# Shaping a minibinder against an NAD-dependent epimerase/dehydratase

The starting design is a 93-residue minibinder whose four helices lie against a largely helical surface of its target, an NAD-dependent epimerase/dehydratase from Thermotogaceae.

Starting design: DDDDDDDDEAIFAFLLDKLEDVVDKFKKKKDKKKKKVDDDDDDLDDVIDIFMDDDDEGEIFLKSMLFFLEKFKNGIFGSRQVLKIIMSNVDVD

Target: MILVTGSTGHLGNVLVRFLVARGYSVKAMVAPFEDTKPIENLPLQIVQGDIRDHDFVVNSSKDVEAVFHLAATISILGKKKTVYDVNVNGTKNVISACIKNKIGKLVYVSSIHAFSDQKPGSLIDESIPIDPKKVKGDYAKSKAMATLEVLKASKEAIDTVVICPTGIIGPYDWRISEMGKLLILYSKGLLKVGVDGSFDFVDVRDVANVLISAYEKNEWGEIFIASGHHTTVRALIQMLEKIRKKRSVNVFLSKYIAYPISLLTALYYFAAKKRPLLTPYSVYTLSRNYIYSNKKASEKLGYNPRNLQESLKDAIQWFEDNGYLKPANGNLRKNTRMHLSLDK

In silico complex, binder last:
């Protein structure tokens, strides 16, 4: 029996699907009040509860031989304590449950954001330290803190492996990730403005495969970067333009304009309890222009991420096939023609 | 329309006032160094905390705010254009 935390997330539901397809017995841990629709048609056991509840985590992990720990939350305005409680204390609960139930194997999904800040344009590999004091933002700090807890446990009683993905994209995006929001807004012609910068994007299916590879190849005590492709925002928009056969974005802001705009956006959406795509943190991230090496994962785990345009095409097709793209208003001339073009 | 312009101007004036408050907060925290132990639990601090370190990116962030305020006060940036960009980040639902 393999326990997977965060099973209804973008990566989690793909991982659970791949584990079941490979013949593993899966226990899927799902957060409270989370919709189980992404996984409910799979032959698996579902347990629903809070990762912050130590007794729940211990009881749910009985008769489990390995844990894939994916459960995490991104930064939520006005809720920084929750980010640390879920990401750090939740991870400590998983480690404690592994020790108490004699579960010898833990695969942890961290993030490339856990690596200490470097100069813009730097090459980032696994030799870069994990130091919460040298990263920006509560999400990054919480992932760095949790990663250090997992690495500490690796020296004591648990075989651990840490996988650090970049920006995940691809199909099966049931909850509509940040990248899913971008794809949907572009597809609807609502995304008008981009920000200059770059980031690394990786297919969810390739990350799920490398998690399973790490488990099967016994690469314990290691940390791996699961990066895909370094991509400028301009190049990403050009790929979307080719897939949609329509230009939506005509203006790209420098970070000197994007920073104040992103702050005004965050202020505007505070009362609405909504999370915009453009935040001061996203502008910061795009401005680093890091190159994330996956050489270690390639050599030790056979990691070979698919090309980005294939991933974008599959993600958009999945949203179309699953009704996540809303129907155009019957009176909207522009949207009607664009949708017909894309259906072919 | 005229009604949309009036509402947009009021919303933007409020947002600009908050942006100026951020600049002032940022300057005060840098000038006073440390020992900021008070009741600042508002959502604004969560947004700007990543730039409060005394580093190059914090300086770039502050200069960006001052640059934007200058360009807006000189009439180079329009409130309607800025609000359109802000609103293009609306939730997909």
């Amino acid at each position: 029996m393999i326990l997977v935390t965060g099973s209804t997330g973008h990566l989690g539901n793909v991982l659970v699907r791949f584990l079941v397809a490979r013949g593993y017995s899966v226990k899927a841990m799902v957060a409270p009040f989370e919709d189980t629709k992404p996984i409910e048609n799979l032959p698996l056991q579902i347990v629903q509860g809070d990762i912050r509840d130590h007794d729940f985590v211990v009881n749910s992990s009985k008769d489990v031989e390995a844990v894939f720990h994916l459960a995490a939350t991104i930064s939520i305005l006005g809720k920084k304590k929750t980010v640390y409680d879920v990401n750090v204390n939740g991870t400590k609960n998983v480690i404690s449950a592994c020790i108490k139930n004699k579960i010898g194997k833990l695969v942890y999904v961290s993030s490339i954001h856990a690596f200490s800040d470097q100069k813009p344009g730097s090459l980032i590999d696994e030799s870069i330290p994990i130091d919460p004091k040298k990263v920006k933002g509560d999400y990054a700090k919480s992932k760095a803190m949790a990663t250090l807890e997992v690495l500490k446990a690796s020296k004591e009683a648990i075989d651990t492996v840490v996988i650090c993905p970049t920006g995940i994209i691809g199909p099966y995006d049931w909850r509509i990730s940040e990248m899913g929001k971008l794809l949907i807004l572009y597809s609807k012609g609502l995304l008008k403005v981009g920000v200059d910068g770059s980031f690394d994007f990786v297919d969810v299916r390739d990350v799920a495969n490398v998690l399973i590879s790490a488990y099967e190849k016994n690469e314990w005590g290691e940390i791996f970067i699961a990066s895909g492709h370094h991509t400028t925002v301009r190049a990403l928009i050009q790929m979307l333009e080719k897939i949609r056969k329509k230009r939506s974005v005509n203006v790209f802001l420098s970070k000197y304009i994007a920073y104040p705009i992103s702050l005004l956006t965050a202020l505007y959406y505070f009362a609405a309890k909504k999370r915009p795509l453009l935040t001061p943190y996203s502008v910061y991230t795009l401005s680093r222009n890091y190159i994330y090496s996956n050489k270690k994962a390639s050599e030790k785990l056979g990691y070979n991420p698919r090309n980005l345009q294939e991933s974008l095409k599959d993600a958009i097709q999945w949203f179309e096939d699953n009704g996540y793209l809303k129907p155009a208003n019957g009176n909207l001339r522009k949207n009607t023609r664009m949708h017909l073009s894309l259906d072919k | 329309d005229d009604d949309d312009d009036d509402d947009d101007e009021a919303i933007f004036a409020f947002l600009l006032d908050k942006l100026e408050d951020v600049v002032d907060k940022f300057k005060k925290k840098k000038d006073k160094k440390k020992k900021k132990v008070d009741d600042d639990d508002d959502d604004l601090d969560d947004v700007i905390d990543i730039f409060m370190d005394d580093d190059d990116e914090g300086e770039i962030f502050l200069k960006s705010m001052l640059f934007f305020l200058e360009k807006f006060k000189n009439g180079i940036f329009g409130s309607r254009q800025v609000l359109k960009i802000i609103m293009s980040n609306v939730d997909v639902d």

All four binder helices touch a mostly hydrophobic stretch of the target from Y256 to F270, while acidic binder residues pair with target K80, K136, K255 and R288. Every structure here, and every verdict on whether binding rises, falls or holds, is computed rather than measured. Each step mutates the baseline, the best binder so far.

## Contacts across the four helices

Step 1. Do I50Q and V92Q leave binding intact?

Prediction: No, they impair it. Binder I50 lies against target K136, G137 and Y281, whereas glutamine only grazes the first two. Binder V92's contacts with target I176, I184 and L185 vanish. Both mutations trade hydrophobic packing for a polar group, so either could be responsible.

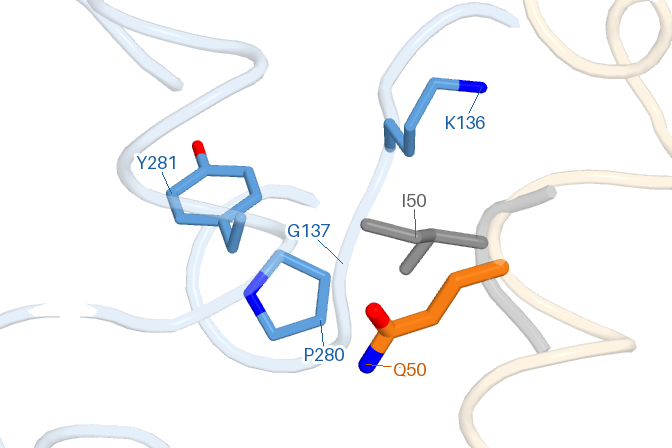
I50Q, with the old side chain in gray, the new one in orange, and target K136, G137, P280 and Y281 in blue. In every panel, a dashed line is a polar contact in that particular model; some don't hold up in repeat predictions, and the text doesn't count them.

Step 2. Do L19N, F51D and D93W do anything to binding at all?

Prediction: Yes, they weaken it greatly, leaving no reliable placement for the binder. In the baseline, L19 meets target L264, and F51 meets target Y259, P280 and Y284. Polar replacements probably suit these nonpolar surfaces poorly, though D93W may also contribute.

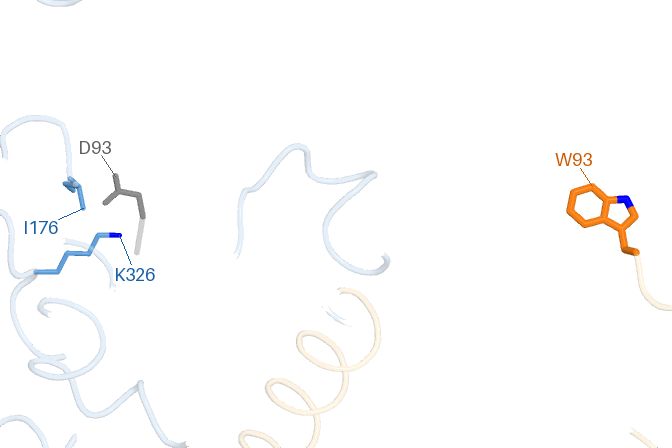
D93W, laid onto the earlier design's pose, with target I176 and K326.

Step 3. Would one expect the I60Y, S64E, D91E variant to bind less well than the baseline?

Prediction: Yes, much weaker binding is expected. Binder I60 and S64 both rest on target Y256, and D91 touches target K274. Larger residues may crowd the helix 3 contact, but the variant's pose is too uncertain to tell.

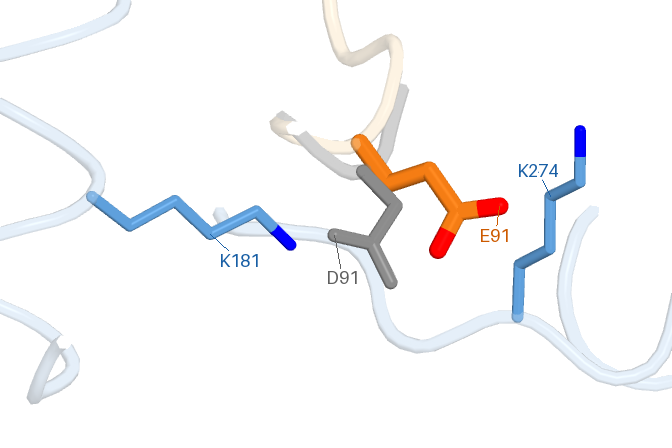
D91E with target K181 and K274.

Step 4. Does binding survive I11V, D43G and N89S?

Prediction: Yes, essentially untouched. Valine keeps I11's contact with target Y268, glycine gives up D43's contact with target F270, and binder position 89 exchanges target T265 and L278 for Y269. The starting design remains the baseline.

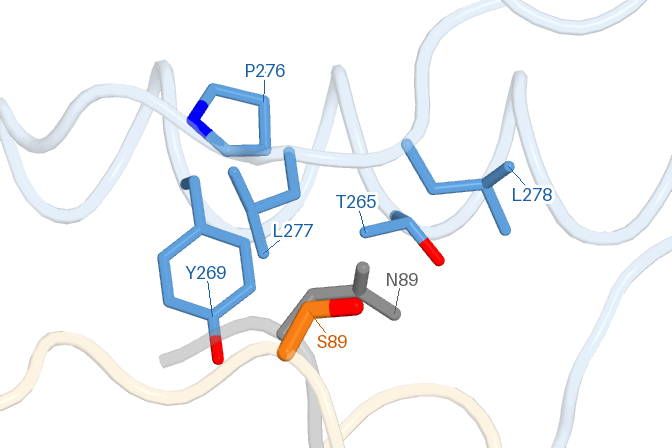
N89S with target T265, Y269 and L278.

Step 5. Do I50F and N89F affect binding?

Prediction: Yes, they strengthen it. Binder F50 loses a backbone hydrogen bond to target K136 but keeps isoleucine's packing partners and adds target Y284. Binder F89 trades asparagine's hydrogen bond and its contact with target T265 for packing against target L191, V193 and L278. The rings plausibly cover these aromatic and aliphatic patches better, and both are carried forward.

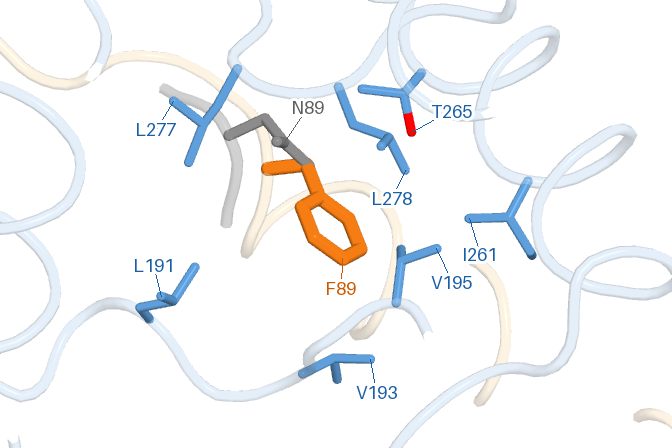
N89F with target L191, V193, T265 and L278.

## The target's central helix and its flanks

Step 6. Should the D38Q, M65F, S88L variant bind less well than the baseline?

Prediction: Yes, far less well. Binder M65 fits against target Y259, P260 and L263, S88 touches target K192, and D38 has no lasting partner. A rigid ring may not fit where methionine bends, but no dependable pose confirms this.

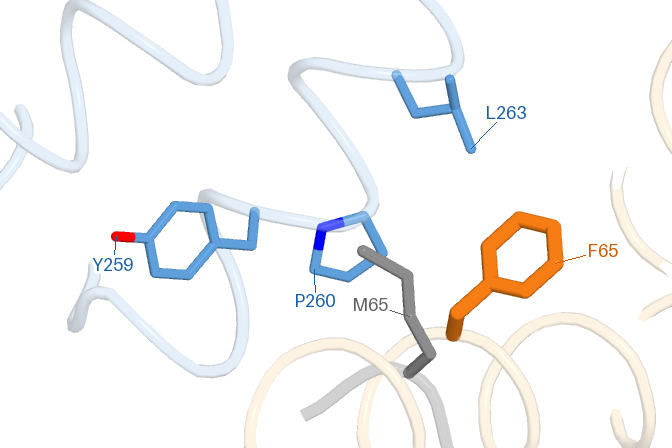
M65F with target Y259, P260 and L263.

Step 7. Do L15W, S64M and D91Y preserve binding?

Prediction: No, they impair it severely, and the pose becomes uncertain. In the baseline, L15 touches target L267 and Y268, S64 touches target Y256, and D91 now forms a salt bridge with target K181. All three replacements are larger, so crowding is one possible cause.

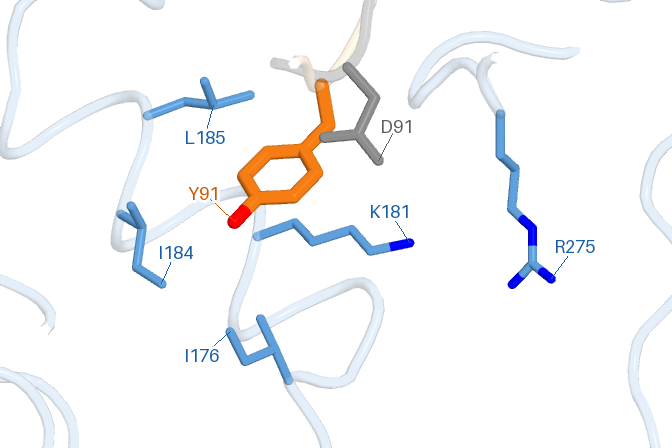
D91Y with target I176, K181, I184 and L185.

Step 8. Do L15F, F50H and S64F make any difference to binding?

Prediction: Yes, they weaken it sharply, with no trustworthy pose. New rings might crowd target L267, Y268 and Y256, while histidine offers target Y281 and Y284 a more polar partner. These effects cannot be separated.

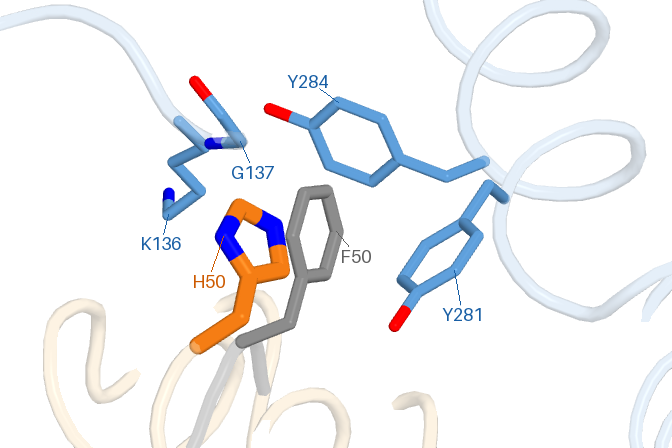
F50H, laid onto the earlier design's pose, with target K136, G137, Y281 and Y284.

Step 9. Would one anticipate weaker binding from L15I, F50M and F77D?

Prediction: Yes, much weaker. The mutations alter branching beside target L267 and Y268, remove the ring beside target Y281 and Y284, and put a charge where binder F77 meets target I257. Any could hurt, and the new contacts cannot be modelled reliably.

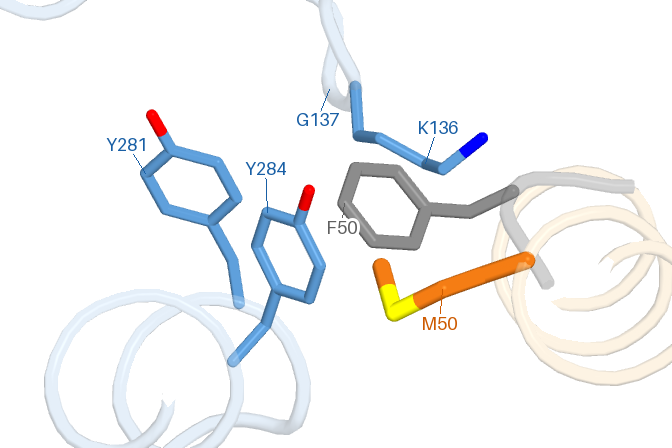
F50M with target K136, G137, Y281 and Y284.

## Around target L264 and Y268

Step 10. Do D43L, L83M and D91A leave binding intact?

Prediction: Yes, and they improve it. Binder L43 keeps aspartate's contacts with target L77 and F270 and adds L267. Binder M83 reaches target Y268, where leucine has no lasting contact. Binder A91 gives up the salt bridge to target K181 and touches K274. Extra hydrophobic coverage may outweigh the lost charge pair, and all three mutations join the baseline.

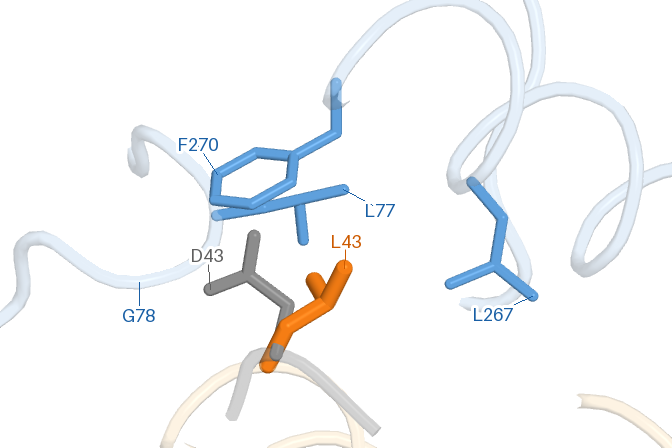
D43L with target L77, G78, L267 and F270.

Step 11. Do L19K and V92I change binding at all?

Prediction: Yes, they weaken it greatly, leaving the pose in doubt. Binder L19 sits on target P260 and L264, and V92 on target K181. Burying lysine's charge seems the likelier cause, although neither mutation is tried alone.

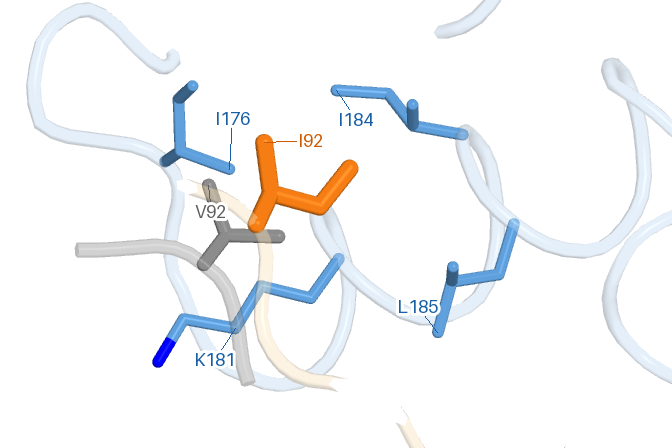
V92I with target I176, K181, I184 and L185.

Step 12. Is the F50H, I86M, D93S variant likely to bind less well than the baseline?

Prediction: Yes, weaker binding is anticipated. Histidine gains a hydrogen bond to the backbone of target G137 but loses Y284. Binder M86 keeps target L264 and Y268 but loses T265, and nearby binder M83 leaves target Y268. Serine loses only a faint touch on target K274. Reduced packing may explain the decline.

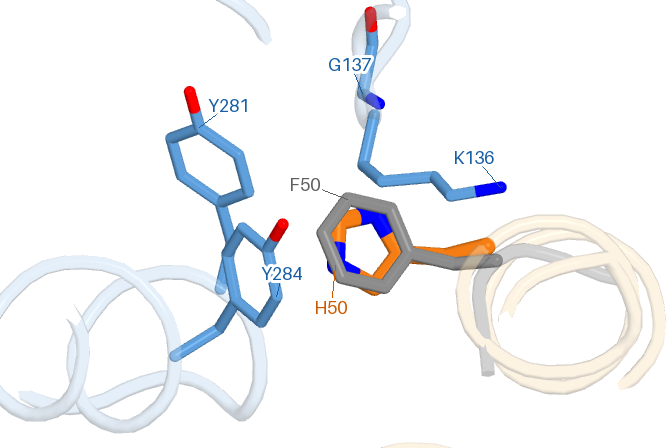
F50H with target K136, G137, Y281 and Y284.

Step 13. Does binding hold up under F12L, L19M and V90T?

Prediction: Yes, and it improves. Binder M19 retains target P260 and L264 and adds L263, perhaps through its longer, flexible reach. Binder T90 settles against target L185 and Y269, which valine merely brushes. Binder position 12 skims target L264 either way, while L16 gains contact there. All three mutations are kept.

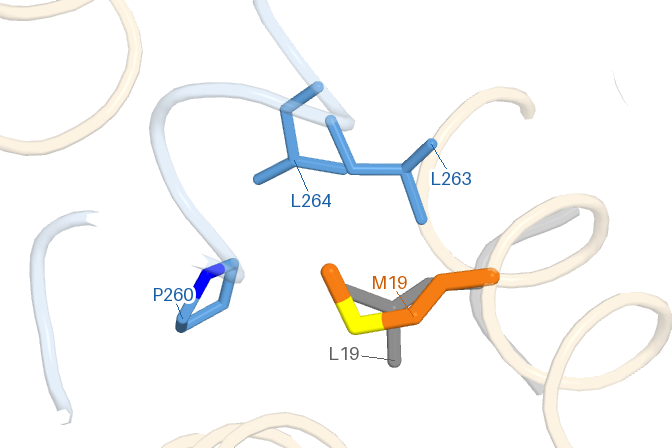
L19M with target P260, L263 and L264.

## The rim of the interface

Step 14. Do I11R, D41N and M87Q do anything to binding?

Prediction: Not really, they are neutral and are not kept. Binder positions 11 and 87 loosen their packing on target Y268, position 87 loses its backbone hydrogen bond to target Y269, and position 41 loses a glancing contact with target G78. The contacts do not explain why this costs so little.

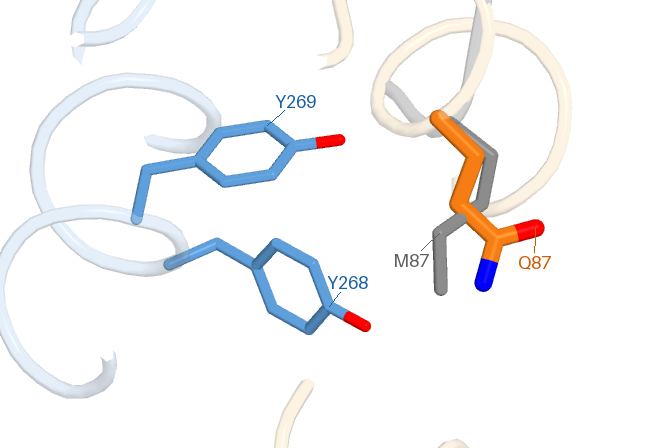
M87Q with target Y268 and Y269.

Step 15. Would one anticipate weaker binding with F14Y and D42G?

Prediction: No, comparable binding is anticipated. Neither binder position holds a lasting target contact before or after, which fits the neutral result. The baseline stands.

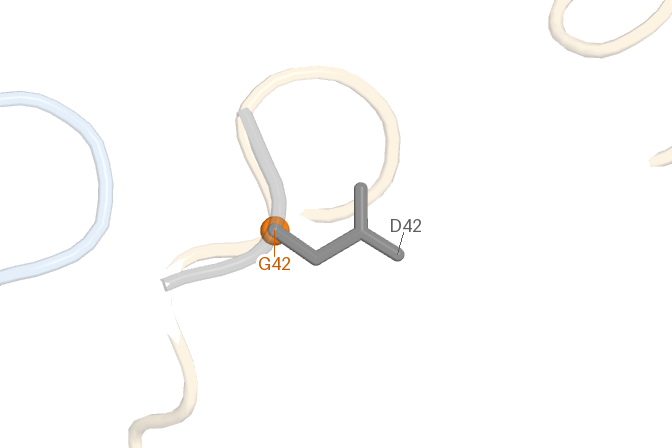
D42G, with no target residue close enough to draw.

## The whole interface

The best design comes from step 13 and carries F12L, L19M, D43L, I50F, L83M, N89F, V90T and D91A. It is predicted to bind far better than the start, with a confidently modelled interface.

Final design: DDDDDDDDEAILAFLLDKMEDVVDKFKKKKDKKKKKVDDDDDLLDDVIDFFMDDDDEGEIFLKSMLFFLEKFKNGIFGSRQVMKIIMSFTAVD

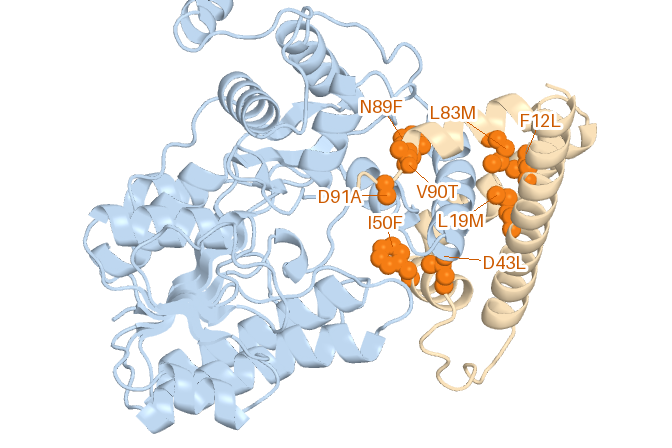
The final complex, with the target in pale blue, the binder in pale orange, and side chains that differ from the start as orange spheres.

The predictions favor broad hydrophobic coverage of target Y259 to F270, supplied by binder L15, M19, L43, F51, M65, F68, M83 and I86. On the flanks, they favor phenylalanine at binder position 50, against target Y281 and Y284, and at 89, against target L191, V193 and L278. Binder D46, D54 and E57 supply acidic partners for target lysines, while binder positions 11 and 87 tolerate polar residues.

Because mutations come in groups, the warnings are inferences. The predictions disfavor variants with polar or charged residues at binder positions 19, 50, 51 or 77, larger residues in place of S64, or replacements for L15, M65 or V92.